The target is a bacterial YdhG-like domain-containing protein.

Target sequence: MNQSNFQIIFNQLRTFLKKHENELIVKTDSEATYYLDSERVFQKNNKPYFFGSVSIKKNYVSYYLMPVYVFPELLDHISPELKKRMQGKSCFNFKTNDEELFEELGELTDQSFERFKKEGMI

Starting minibinder sequence: QPLTPDEVIIYGFAQILENAPEEDEDEAMKRLDKMVDRLAAAKGPAEKQKVANEMEVEILALAEELKRLRAARQ

Backbone model:
Amino acid sequence: MNQSNFQIIFNQLRTFLKKHENELIVKTDSEATYYLDSERVFQKNNKPYFFGSVSIKKNYVSYYLMPVYVFPELLDHISPELKKRMQGKSCFNFKTNDEELFEELGELTDQSFERFKKEGMI
Amino acid sequence: QPLTPDEVIIYGFAQILENAPEEDEDEAMKRLDKMVDRLAAAKGPAEKQKVANEMEVEILALAEELKRLRAARQ
């Protein structure tokens, strides 16, 4: 599998998370991982709420989005094609560049961000 | 304070991402997914909170297991 292709995918998906970084905390920003926490913390250990991340993995680029895990109704209107890219309840895995799916994921990310704000998670 | 049902989901996910080696992450996430299924099946706020409290214990045990796996892979 071509790792430069994964870098292309990563760079595009990173933009969907980066759009919201001014209201979040950038925990990791490297060539292989972009990771955002909320400013909200758990009282018992003072660790932040995870929001989302994108990482280059061995076999795919993984996009994690915590709001869809907590509020699965956010997934009610995503295309069957985007749903097929899910592994488990909160991760989307990509091996190939698909502009329409990525635009859909970007919209889901915006909706997810607004839902976390509404619920006080951001 | 106990974690709410919504908070415990976030907590479990963050514990896995923080502690899991890359090769163990998928299995750890499957285990969390099963806990979330239990939480979703619980009927009413009191039962959901009871499950959330059980999940916190299970998540901490999982986090310790993942820390040991990471150390062993060094």

Every structure here is a prediction, and each effect on binding comes from a computed assessment of the interface rather than from a measurement.

## Mutant 1: E7R

E7R, in the binder's first helix, leaves predicted binding essentially unchanged, and the starting design remains the incumbent. Glu7 lies against target Tyr49 and hydrogen-bonds to it. Arginine does both, and also reaches target Phe42 and Met121. Since the charge can be reversed, the hydrogen bond may matter more here than the sign.

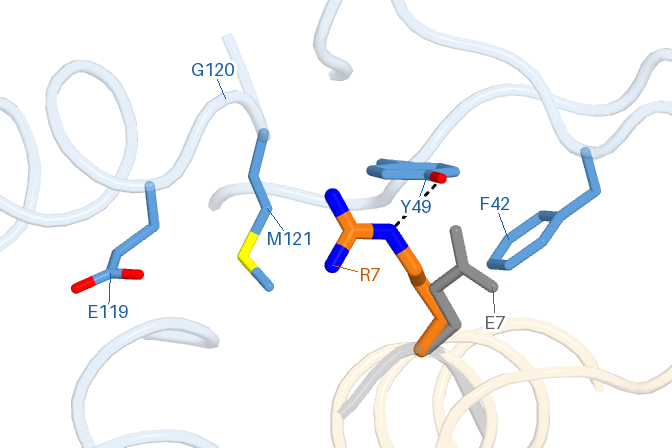
E7R, with the old side chain in gray, the new one in orange, and target residues including Phe42, Tyr49 and Met121 in blue. Here and below, any dashes link polar atoms that lie close in one sampled model; the text follows the consensus of the predictions, so the two can differ.

## Mutant 2: F13Q

Predicted binding is improved by F13Q, further along helix 1, and this mutant becomes the incumbent. Phe13 sits among target Phe50, Tyr64, Met66, Tyr69 and Ser90. Glutamine gives up Tyr64 but stays against Phe50, Met66 and Tyr69, and its amide hydrogen-bonds to Ser90. Binder Met29 also meets target Tyr69. A polar partner for the serine in this otherwise greasy pocket could account for the gain.

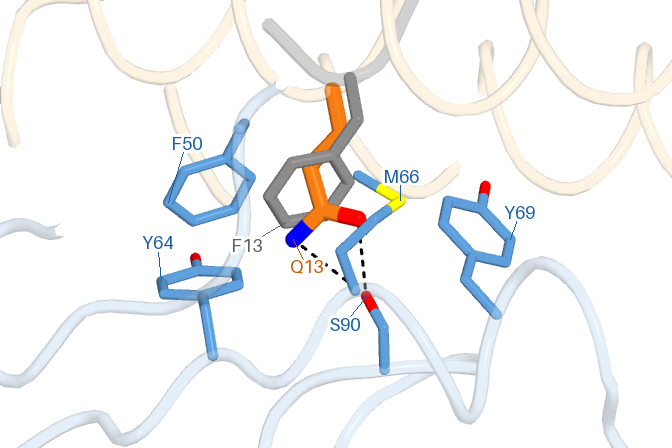
F13Q among target Phe50, Tyr64, Met66, Tyr69 and Ser90.

## Mutant 3: E25V

With E25V in helix 2, predicted binding is reduced, so the glutamate stays. Glu25 forms a salt bridge with target Lys57 and rests against target Tyr64, hydrogen-bonding to it. Valine is short and nonpolar, and only grazes the tyrosine. Those lost polar links are the likely cost, though other contacts shift too: binder Leu17 leaves target Tyr35, and binder Asp26 loses its hydrogen bond to target Tyr60.

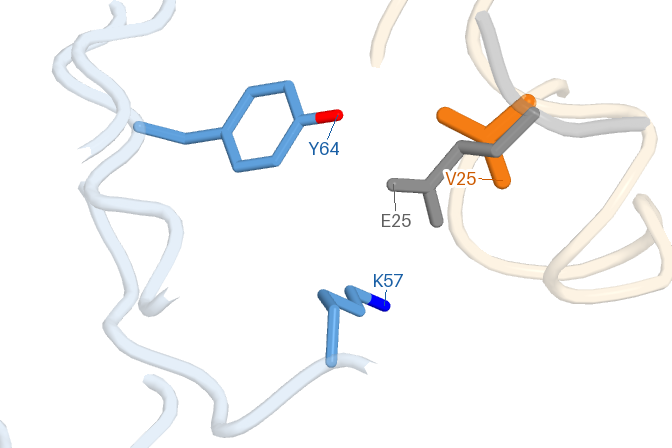
E25V beside target Lys57 and Tyr64.

## Mutant 4: E22L

E22L, near the start of helix 2, reduces predicted binding and is dropped. Glu22 lies along target Lys57 and hydrogen-bonds to the backbone of target Lys58. A leucine side chain cannot make that bond, and it only brushes target Ile56 and Lys57. A new salt bridge from binder Asp26 to target Lys57 apparently fails to compensate.

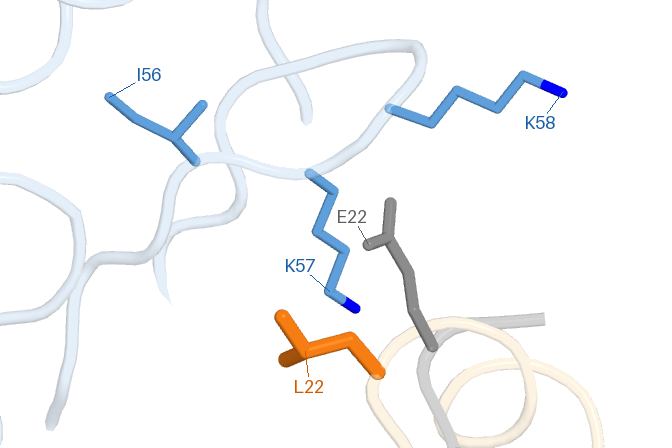
E22L with target Ile56, Lys57 and Lys58.

## Mutant 5: I10V

The conservative helix 1 substitution I10V reduces predicted binding, and the incumbent stands. Ile10 fits into a hydrophobic patch formed by target Phe42, Tyr49, Met66, Val70 and Met121. Valine, a carbon shorter, no longer reaches Val70. Nearby, binder Asp6 loses target Met121 and binder Glu7 loses target Phe42. The patch seems to need the extra volume of isoleucine.

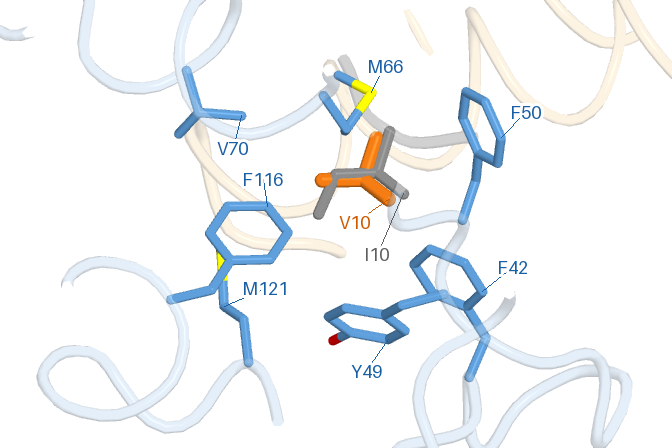
I10V among target residues including Phe42, Tyr49, Met66, Val70 and Met121.

## Mutant 6: V36W

Predicted binding is reduced when V36W puts a large ring on helix 2, so valine is retained. Val36 nestles against target Tyr69 and Lys89. Tryptophan keeps both, reaches target Pro72 and hydrogen-bonds to the Tyr69 backbone, while binder Met29 loses its contact with that tyrosine. The contacts do not readily explain the result, although the indole may be awkward to accommodate.

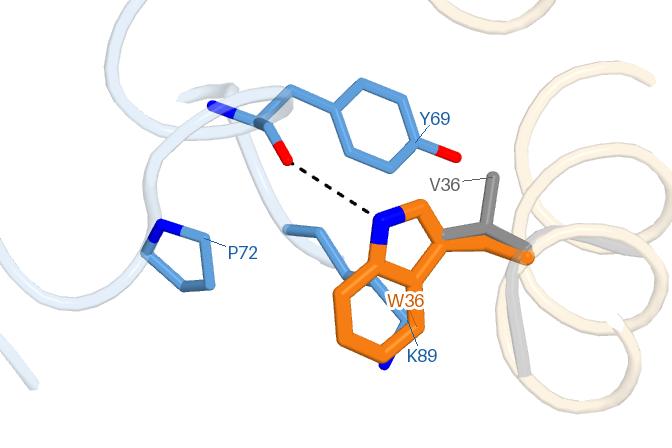
V36W next to target Tyr69, Pro72 and Lys89.

## Mutant 7: Q13M

Q13M leaves predicted binding about the same, and the incumbent keeps Gln13. Methionine touches target Phe50, Met66 and Tyr69 as glutamine does, but lacks the hydrogen bond to target Ser90. That bond therefore looks dispensable, perhaps because a flexible hydrophobic chain suits the pocket well enough to offset its loss.

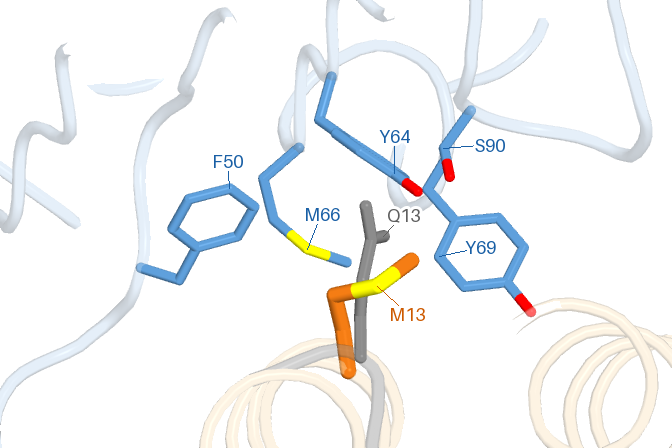
Q13M surrounded by target Phe50, Tyr64, Met66, Tyr69 and Ser90.

## Mutant 8: M29I

After M29I in helix 2, predicted binding is effectively unchanged, and the substitution is not carried forward. Met29 leans on target Tyr69, whereas isoleucine leans on target Tyr64. Exchanging one aromatic neighbor for another appears to be an even trade, even though binder Asp26 also loses its hydrogen bond to target Gln87.

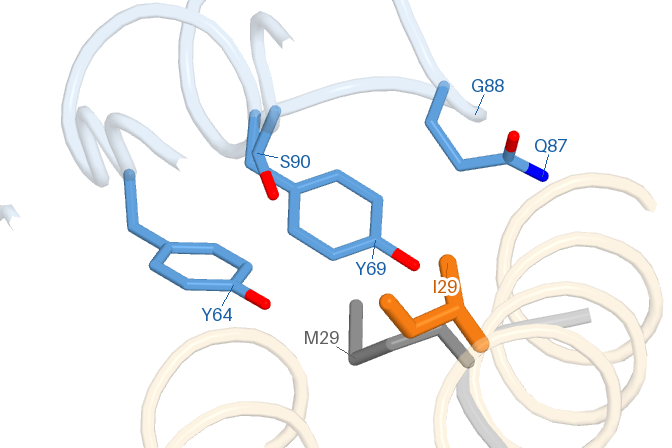
M29I with target Tyr64, Tyr69, Gln87, Gly88 and Ser90.

## Mutant 9: L3F

L3F, in the binder's N-terminal loop, improves predicted binding and joins F13Q in the incumbent. Leucine and phenylalanine both contact target Phe42 and Lys44, so no new partner explains the gain. Plausibly the flat ring offers a broader surface to the target's aromatic ring and the aliphatic part of its lysine. Binder Met29 meanwhile leaves target Tyr69, and binder Glu25 sits less closely against target Tyr64.

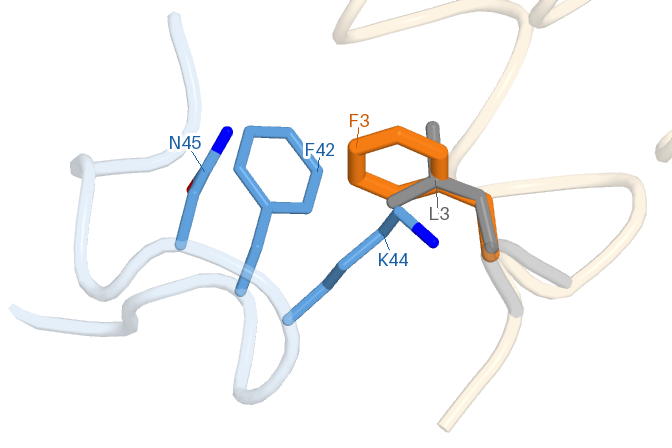
L3F beside target Phe42, Lys44 and Asn45.

## Mutant 10: E7W

Predicted binding is greatly reduced by E7W in helix 1, and Glu7 is kept. In the incumbent, the glutamate touches target Phe42 and Tyr49 and hydrogen-bonds to the latter. Tryptophan keeps both neighbors but loses the bond. Arginine, which preserves it, is tolerated, so the missing bond is a reasonable suspect, perhaps compounded by the rigid bulk of the ring.

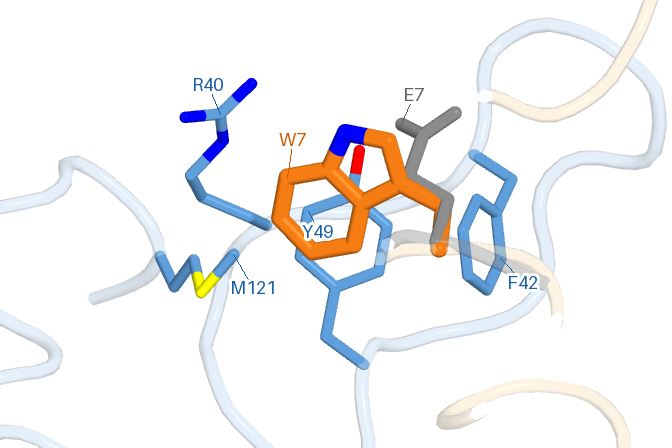
E7W with target Arg40, Phe42, Tyr49 and Met121.

## Mutant 11: E22D

Shortening an acid on helix 2 with E22D leaves predicted binding much as it was, and the incumbent holds. Aspartate gives up the hydrogen bond to the backbone of target Lys58 and forms a salt bridge with target Lys57. Set beside E22L, this suggests that either polar link to this basic loop will serve.

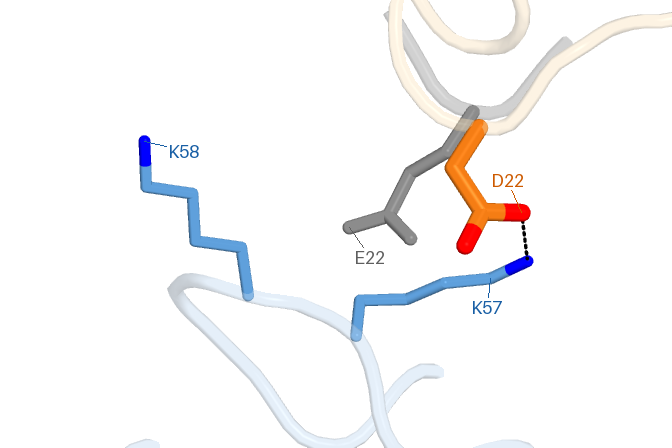
E22D near target Lys57 and Lys58.

## Mutant 12: E25I

E25I sharply reduces predicted binding and is discarded. Like valine, isoleucine forfeits the salt bridge to target Lys57 and the hydrogen bond to target Tyr64, which it scarcely reaches. The model also changes at a distance, with binder Glu7 leaving target Tyr49 to pair with target Lys44. Both branched hydrophobic replacements point to a need for glutamate's reach and polarity at position 25.

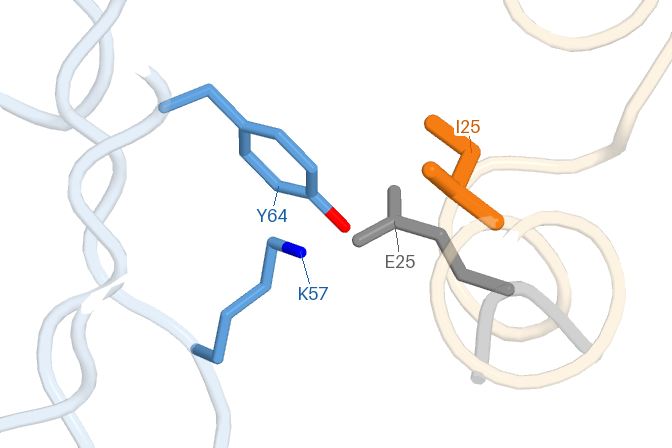
E25I alongside target Lys57 and Tyr64.

## Mutant 13: V57E

On the binder's third helix, V57E leaves predicted binding practically unchanged and is not adopted. Neither valine nor glutamate makes a persistent contact with the target, which probably explains why so large a change in chemistry has so little effect.

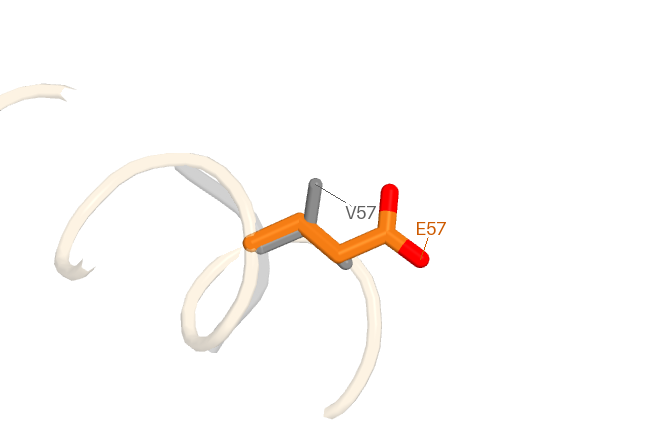
V57E on the binder, with no target residue close enough to be drawn.

## Mutant 14: Q13F

Predicted binding is about unchanged when Q13F restores the starting residue, so Gln13 stays. The ring regains target Tyr64 and touches target Ser90 without hydrogen-bonding to it. This tempers the lesson of F13Q, because glutamine's advantage does not reappear now that the binder carries Phe3. The contacts do not say why, and the pocket seems to accept several side chains of adequate size.

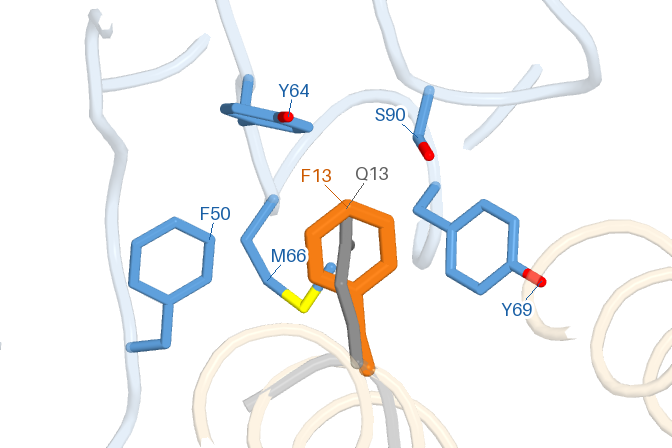
Q13F amid target Phe50, Tyr64, Met66, Tyr69 and Ser90.

## Mutant 15: E7L

With E7L, predicted binding is reduced, and the incumbent is retained. Leucine stays against target Phe42 and Tyr49 but cannot hydrogen-bond to the tyrosine. Glutamate and arginine make that bond, while leucine and tryptophan lack it and fare worse, which argues that it matters. Leucine's smaller size may be why it costs less than tryptophan.

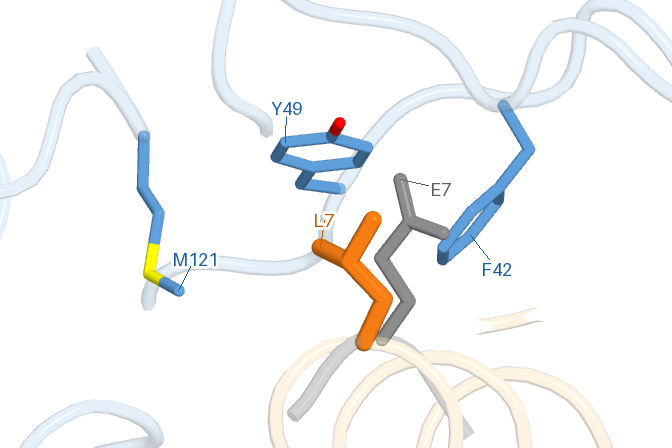
E7L against target Phe42, Tyr49 and Met121.

## Mutant 16: D37W

D37W in helix 2 has no appreciable effect on predicted binding, and Asp37 remains. Its salt bridge to target Lys89 disappears, and tryptophan finds no lasting partner. Binder Asp33 and Val36 also lose touch with that lysine. The salt bridge seems to contribute little, as is common for charge pairs exposed to water.

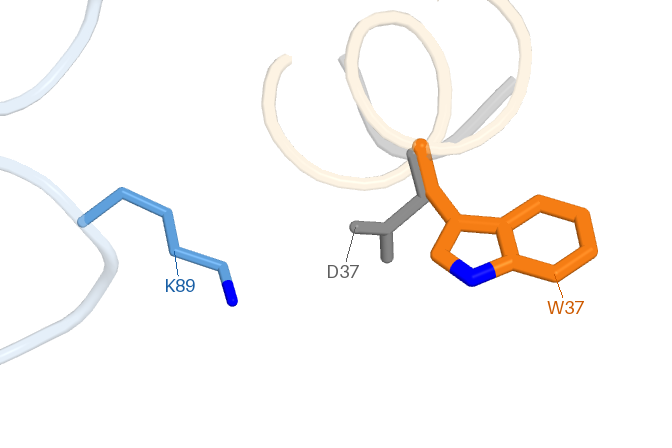
D37W and target Lys89.

## Mutant 17: I9L

Predicted binding stays roughly level with I9L in helix 1, so the incumbent keeps isoleucine. Ile9 contacts target Tyr69, and leucine adds target Val70. However, binder Gln13 shifts from target Tyr69 to Tyr64, and a backbone hydrogen bond between binder Asp33 and target Tyr69 is lost. The gains and losses may simply cancel.

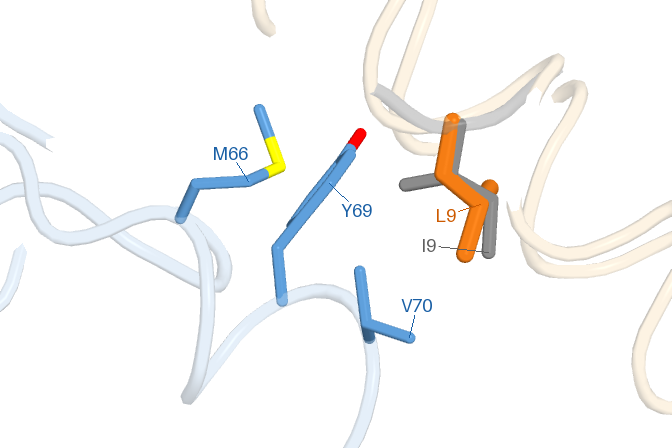
I9L beside target Met66, Tyr69 and Val70.

## Mutant 18: D26L

D26L in helix 2 improves predicted binding, making L3F/F13Q/D26L the incumbent. Asp26 hydrogen-bonds to target Tyr60 and Gln87. Leucine gives up those bonds and rests against Gln87, while binder Glu25 settles back against target Tyr64. The aspartate's bonds may barely repay the cost of stripping water from its charge, or the benefit may come through the better-seated Glu25.

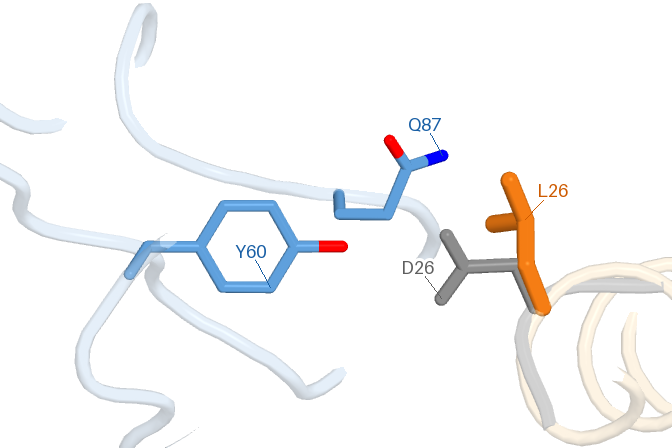
D26L with target Tyr60 and Gln87.

## Mutant 19: D6I

Predicted binding is strongly reduced by D6I, early in helix 1, and the substitution is rejected. Asp6 touches target Val70 and Met121, whereas isoleucine keeps only Val70. Binder Ile10 loses target Phe50, and binder Glu7 abandons target Tyr49 for Lys44, as it does in E25I. The damage probably reflects this wider disturbance of helix 1, so hydrophobic neighbors alone are no assurance that a hydrophobic replacement will fit.

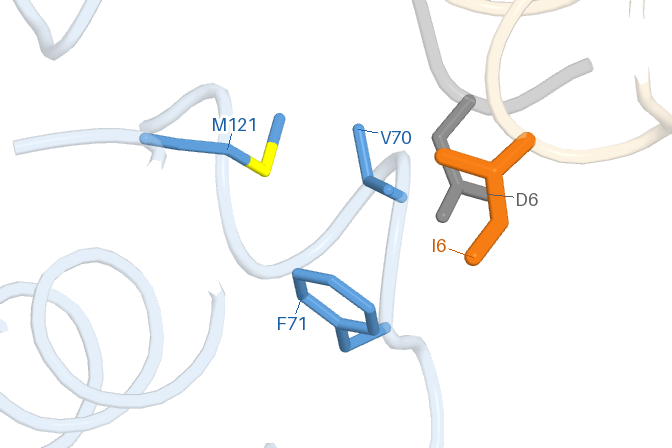
D6I near target Val70, Phe71 and Met121.

## The final incumbent

The best design of the series is L3F/F13Q/D26L. Its predicted binding is greatly improved over the start, and its interface is modelled with confidence.

Final sequence: QPFTPDEVIIYGQAQILENAPEEDELEAMKRLDKMVDRLAAAKGPAEKQKVANEMEVEILALAEELKRLRAARQ

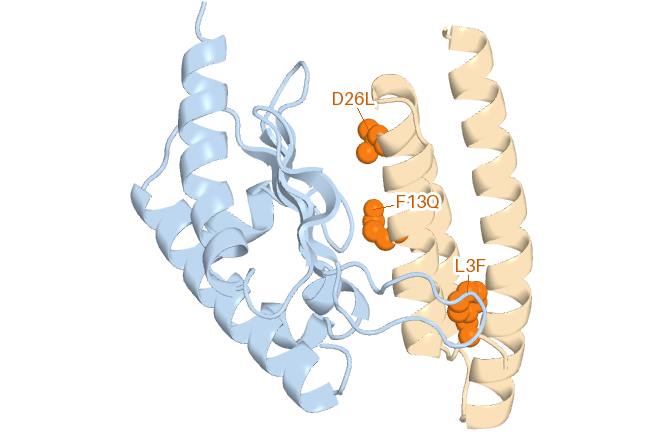
The whole final complex, with the target in pale blue, the binder in pale orange, and the L3F/F13Q/D26L side chains as orange spheres.

## What this target wants from a binder

The predictions favor a well-filled hydrophobic center flanked by specific polar contacts. On helix 1, binder Ile10 covers target Phe42, Tyr49, Phe50, Met66 and Val70, and valine appears too small for the job. Binder position 13 occupies the adjoining pocket by target Tyr69 and Ser90, where glutamine is favored in one comparison but matched by methionine and phenylalanine in others. Toward the edges, the models prefer phenylalanine to leucine at binder position 3, against target Phe42 and Lys44, and leucine to aspartate at binder position 26, against target Gln87.

Among the polar positions, the predictions favor binder Glu25 linking target Lys57 and Tyr64, an acid at binder position 22 for the target's Lys57 and Lys58 loop, and a side chain at binder position 7 that hydrogen-bonds to target Tyr49. Binder Asp6 is also worth keeping. Every hydrophobic replacement tried at these positions reduces predicted binding, as does tryptophan in place of binder Val36, so those are the changes to avoid. Binder positions 9, 29, 37 and 57 look more forgiving, although each is tested with only one substitution.